The target was antibiotic biosynthesis monooxygenase from Actinomycetes.

Target sequence: MISVLVGSSVAAENLEEVITVYEVLVAATLKEPGCVSYELLQLRDDRCELMLAERWLSQEHLDAHTRTDHFIEAMHKLETLEIAAPALIFNSAV

Starting antibody Fv, numbered sequentially along each chain: VH: EVQLVESGGGLVQPGGSLRLSCAASGFTISGYFMNWVRQAPGKGLEWVGEIVNLDEVETTHYAESVKGRFTISRDDSKNSLYLQMNSLKTEDTAVYYCARFTIFVNPGLSDEENAAPWGQGTTVTVSS VL: DIVMTQTPLSLSVTPGQPASISCKSSQSFNARFADRFLNWVLQKPGQSPQRLIYETSKRDSGVPDRFSGSGSGTDFTLKISRVEAEDVGVYYCMQLRKITTFGQGTKLEIK

All structures and effects on binding described here were computed by prediction, not measured in a laboratory.

VL R36H, in CDR-L1, appeared strongly beneficial to predicted binding. The arginine had rested against target I89, which the histidine only grazed. Elsewhere, VL F33 reached target L62 and VH D55 gained a hydrogen bond to the target G34 backbone, while VH F104 left target T66 and VL L96 lost its backbone bond to target R67. Withdrawing a long, charged side chain from a hydrophobic strand residue may have helped, although the contacts did not explain the size of the gain. This design became the parent for the next edit.

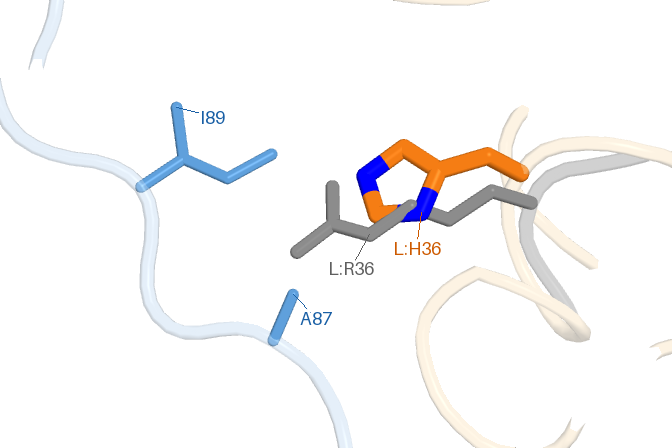
VL R36H near target A87 and I89, with the old side chain in gray, the new one in orange and target residues in blue. Throughout, dashed lines are the polar contacts of just the one model drawn; some don't hold up in repeat predictions, and the text doesn't count them.

Carrying VL R97G in CDR-L3, the modelled complex appeared more stable than the parent. The arginine had made no consistent contact with the target, whereas the glycine backbone formed a hydrogen bond to target R67. Neighbouring VL K98 exchanged its own backbone bond to that residue for packing, VH I103 gained a backbone bond to target D63, and VH F104 returned to target T66. Glycine plausibly let the loop adjust while removing a positive charge near the target arginine. The edit was carried forward.

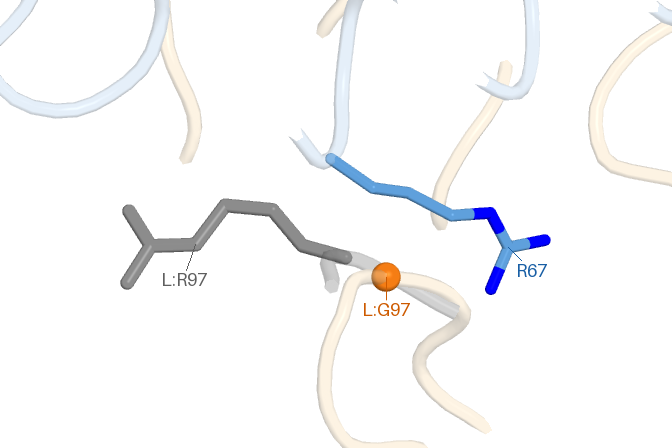
VL R97G beside target R67.

Introducing VH T102S/VL N30P increased the predicted affinity for the target. At VH position 102, in CDR-H3, both threonine and serine merely brushed target D63. In CDR-L1, the proline lay against target F71 and M75, as the asparagine had. VL S28 gained a hydrogen bond to target E79, and VL F33 lost contact with target I89. A nonpolar ring that restrains the loop may suit this hydrophobic helix face, but neither edit was tested alone, so the gain could not be assigned. Both entered the parent.

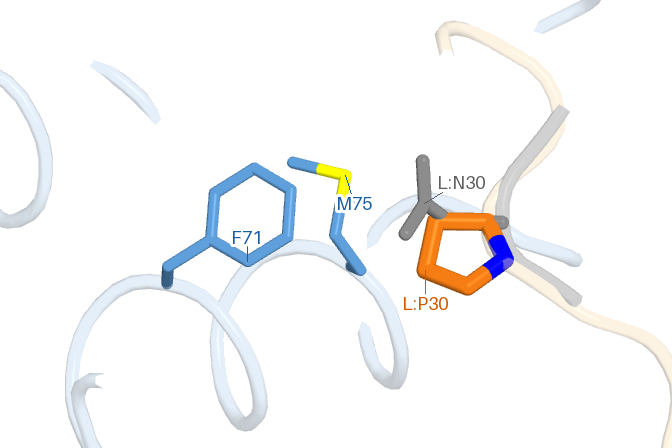
VL N30P with target F71 and M75.

With VL P30W, the binder was expected to attach about as firmly as the parent. Tryptophan preserved the contacts with target F71 and M75 and extended to target H76. However, the hydrogen bonds from VL S28 to target E79 and from VL G97 to target R67 disappeared, as did the contact of VL K98 with target I72. The larger surface may have offset these losses. Proline was retained.

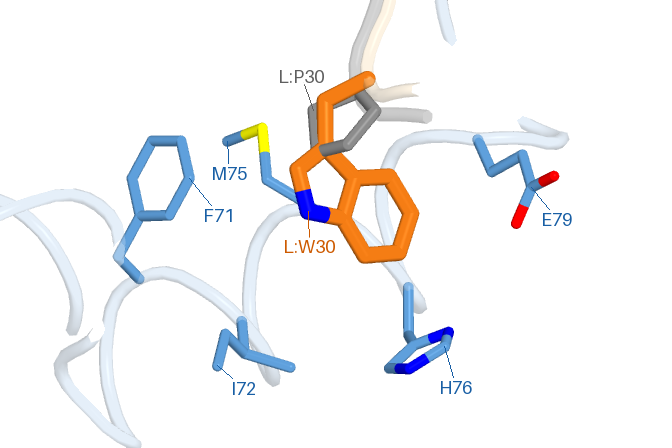
VL P30W among target F71, I72, M75, H76 and E79.

When VH N106D was introduced into CDR-H3, the predicted stability of the complex was essentially no different. Aspartate formed a hydrogen bond with target N91 just as asparagine had, and no other contact changed. The two side chains are similar in shape and both accept hydrogen bonds, which probably made them interchangeable here. The parent stayed as it was.

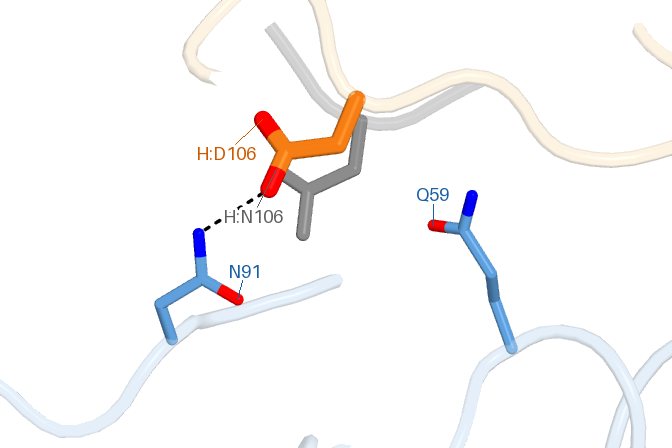
VH N106D near target Q59 and N91.

VH I103V, also in CDR-H3, appeared inconsequential for computed binding. Both residues sat against target D63 and bonded to it through the backbone, and the only addition was a contact between VH V57 and target P33. Valine keeps the branched shape of isoleucine with one carbon fewer, and that carbon seemed to contribute little. The edit was not adopted.

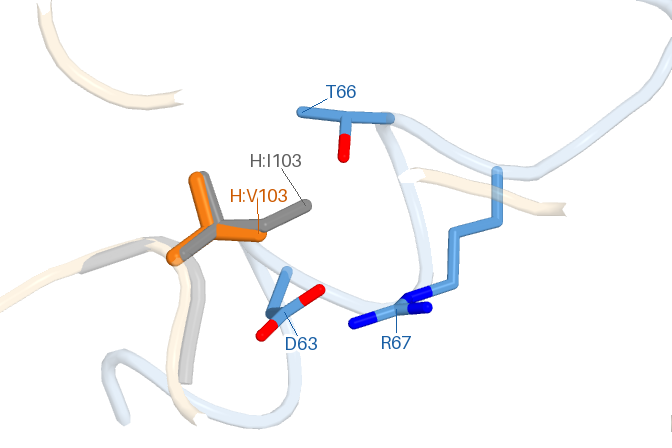
VH I103V alongside target D63, T66 and R67.

The complex carrying VH E50Q, in CDR-H2, was predicted to be about as stable as the parent. The salt bridge from glutamate to target R67 became a hydrogen bond from glutamine, and VH V57 again met target P33. A neutral polar partner therefore seemed sufficient for this arginine. The parent kept its glutamate.

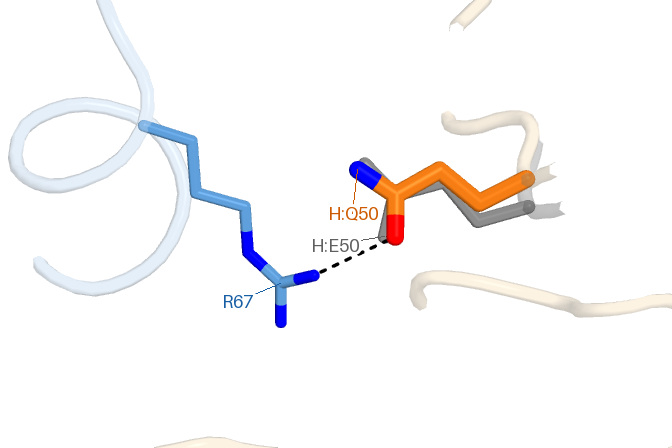
VH E50Q facing target R67.

Introducing VL F33I into CDR-L1 sharply decreased the predicted affinity. Phenylalanine had spanned target V4, T66, F71 and A87, touching a strand, a helix and a loop at once. Isoleucine kept only target F71 and added M75. The changes spread to VH F104, whose backbone bond moved from target Q59 to D63, and to VL S28, which released target E79. A shorter, branched side chain probably could not fill the space occupied by the flat ring. The design was set aside.

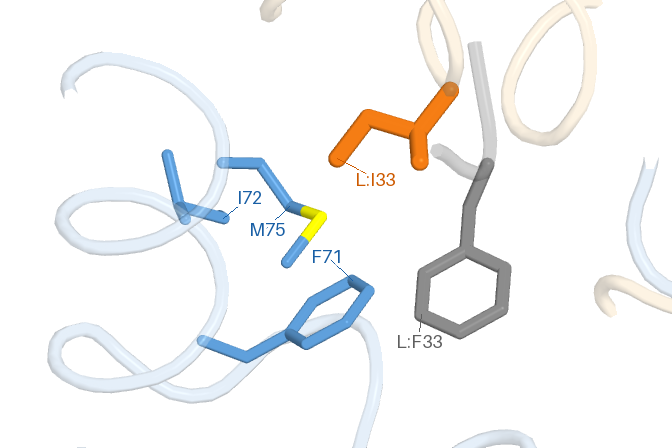
VL F33I with target F71, I72 and M75, the old binder superimposed on the new pose.

Carrying VH E50K/L109H, the binder was expected to attach far less firmly. No reliable binding arrangement emerged, so the new contacts could not be described. In the parent, VH E50 had formed a salt bridge with target R67, while VH L109 in CDR-H3 scarcely reached target Q59. Repulsion between lysine and the target arginine was a plausible cause, consistent with the tolerance of neutral glutamine, but a contribution from the histidine could not be excluded. Neither edit was kept.

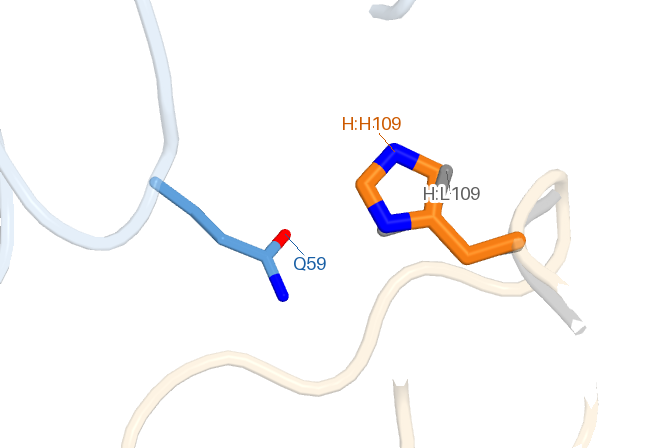
VH L109H near target Q59, with the variant superimposed on the parent's pose.

When VL R32F was introduced into CDR-L1, the modelled complex was much weaker. Arginine had lain along target V6, F71 and M75 while forming a hydrogen bond to target Y22 and a salt bridge with target E82. Phenylalanine retained the backbone pairing with target A87 and settled among target V6, Y22, L52, M75 and A84, but made neither polar side-chain interaction. Hydrophobic packing apparently could not replace a charged tip that satisfied both the tyrosine and the glutamate. Arginine remained in the parent.

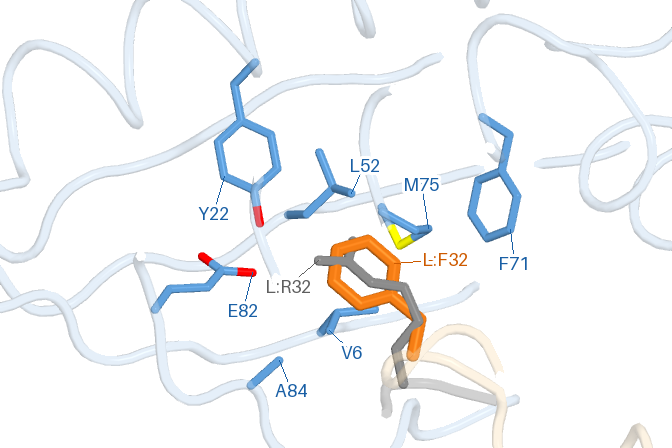
VL R32F amid target V6, Y22, L52, F71, M75, E82 and A84.

VH N106L appeared to matter little for predicted binding. Leucine gave up the hydrogen bond to target N91, instead touching target I2, Q59 and I89 and bonding to Q59 through its backbone. VH F104 no longer packed against that glutamine. Together with the aspartate design, this suggested that the position could use either polar or nonpolar neighbours to similar effect. Asparagine was retained.

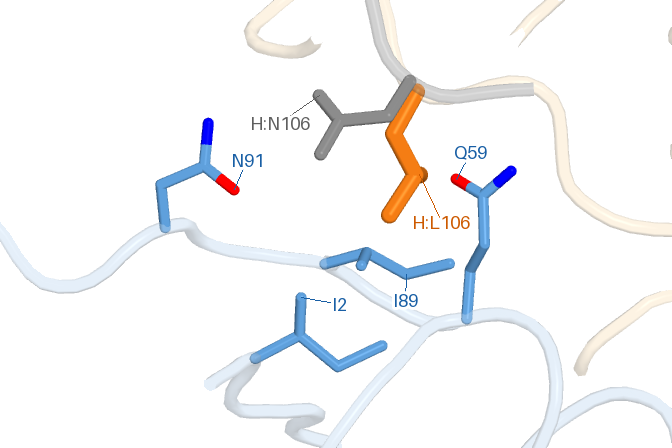
VH N106L with target I2, Q59, I89 and N91.

With VH F104Y in CDR-H3, the computed complex appeared less stable than the parent. Tyrosine kept the backbone bond to target Q59 and the packing against target L62, D63, T66 and I89, and it added a hydrogen bond to T66. It stopped packing against target Q59, while VL P30 lost target F71 and VL F33 lost target V4. Accommodating the hydroxyl may have disturbed the neighbouring hydrophobic contacts by more than the new bond repaid. The edit was dropped.

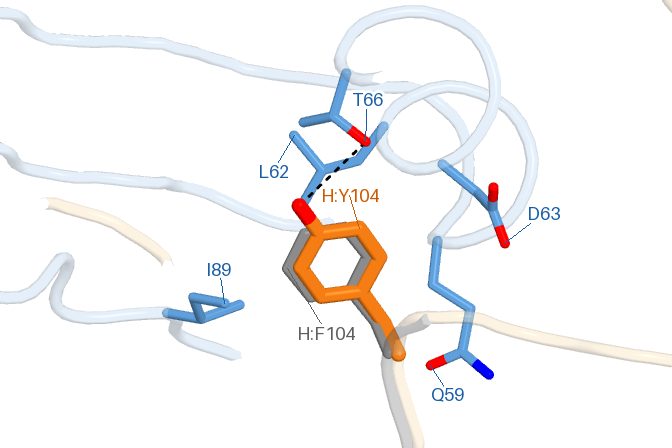
VH F104Y among target Q59, L62, D63, T66 and I89.

Introducing VH N114D into CDR-H3 left the predicted affinity about the same. Asparagine had only skimmed target Q59, and aspartate had no persistent partner on the target. VH E50 gained packing against target R67, and VL K98 lost target I72. The position was probably too peripheral for the added charge to matter, and the parent was unchanged.

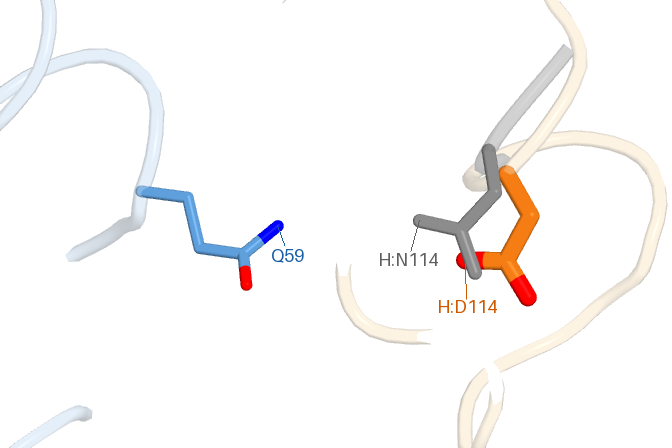
VH N114D and target Q59.

The binder carrying VH F104S was predicted to hold the target less firmly. Serine still touched target Q59, but lost the backbone bond to it and the ring's contacts with target L62, D63, T66 and I89. VL contacts with target V4, I72 and E79 also lapsed, although VH gained others at target P33, G34 and E60. Taken with the tyrosine design, this pointed to a site suited to a large side chain without a polar tip. Phenylalanine was kept.

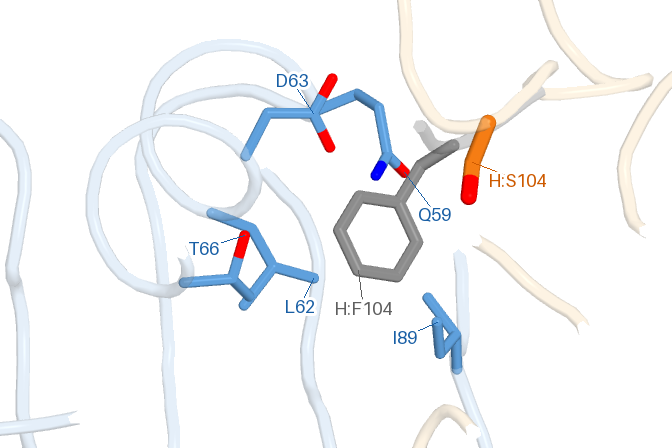
VH F104S with target Q59, L62, D63, T66 and I89.

When VH D55E was introduced into CDR-H2, the modelled complex was about as tight as the parent. Glutamate preserved the contact with target P33 and the hydrogen bond to target H61, and it also leaned against that histidine. Further packing appeared between VH E50 and target R67 and between VH V57 and target P33. Either length of acidic side chain seemed able to reach the same partner, and the edit was not carried forward.

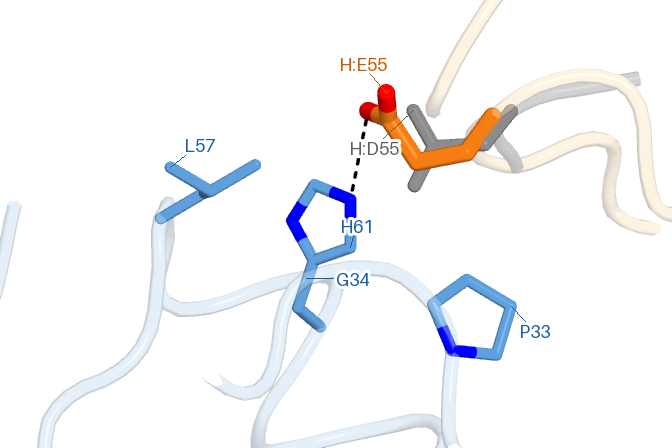
VH D55E near target P33, G34, L57 and H61.

The best design overall carried VH T102S and VL N30P/R36H/R97G, and its predicted binding ranked far above that of the starting Fv. Its interface was modelled with confidence.

Final sequence: VH: EVQLVESGGGLVQPGGSLRLSCAASGFTISGYFMNWVRQAPGKGLEWVGEIVNLDEVETTHYAESVKGRFTISRDDSKNSLYLQMNSLKTEDTAVYYCARFSIFVNPGLSDEENAAPWGQGTTVTVSS VL: DIVMTQTPLSLSVTPGQPASISCKSSQSFPARFADHFLNWVLQKPGQSPQRLIYETSKRDSGVPDRFSGSGSGTDFTLKISRVEAEDVGVYYCMQLGKITTFGQGTKLEIK

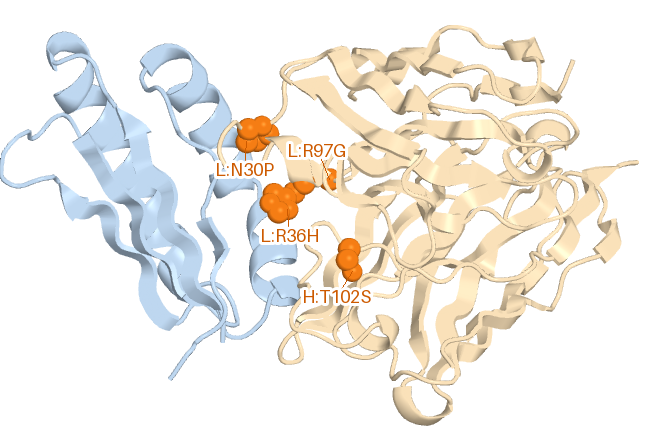
The whole final complex, with the target in pale blue, the binder in pale orange and side chains that differ from the start as orange spheres.

Overall, the predictions favored a binder anchored by VL R32, VL F33 and VH F104. VL position 32 called for a long, positively charged side chain reaching target Y22 and E82. The other two called for nonpolar aromatic rings, covering target V4, T66, F71 and A87 from VL and target L62, D63, T66 and I89 from VH. Around target R67, the predictions favored an acidic or neutral polar residue at VH 50 and glycine over arginine at VL 97, and near target I89 they preferred histidine to arginine at VL 36. Proline at VL 30 and serine at VH 102 were supported only as a pair, and tryptophan served about as well as that proline. VH positions 55, 103, 106 and 114 tolerated the edits tried without gain. The changes to avoid, as modelled, were trading the charged tip of VL R32 for a hydrophobic ring, shrinking either anchoring phenylalanine, adding a hydroxyl at VH 104, and combining lysine at VH 50 with histidine at VH 109.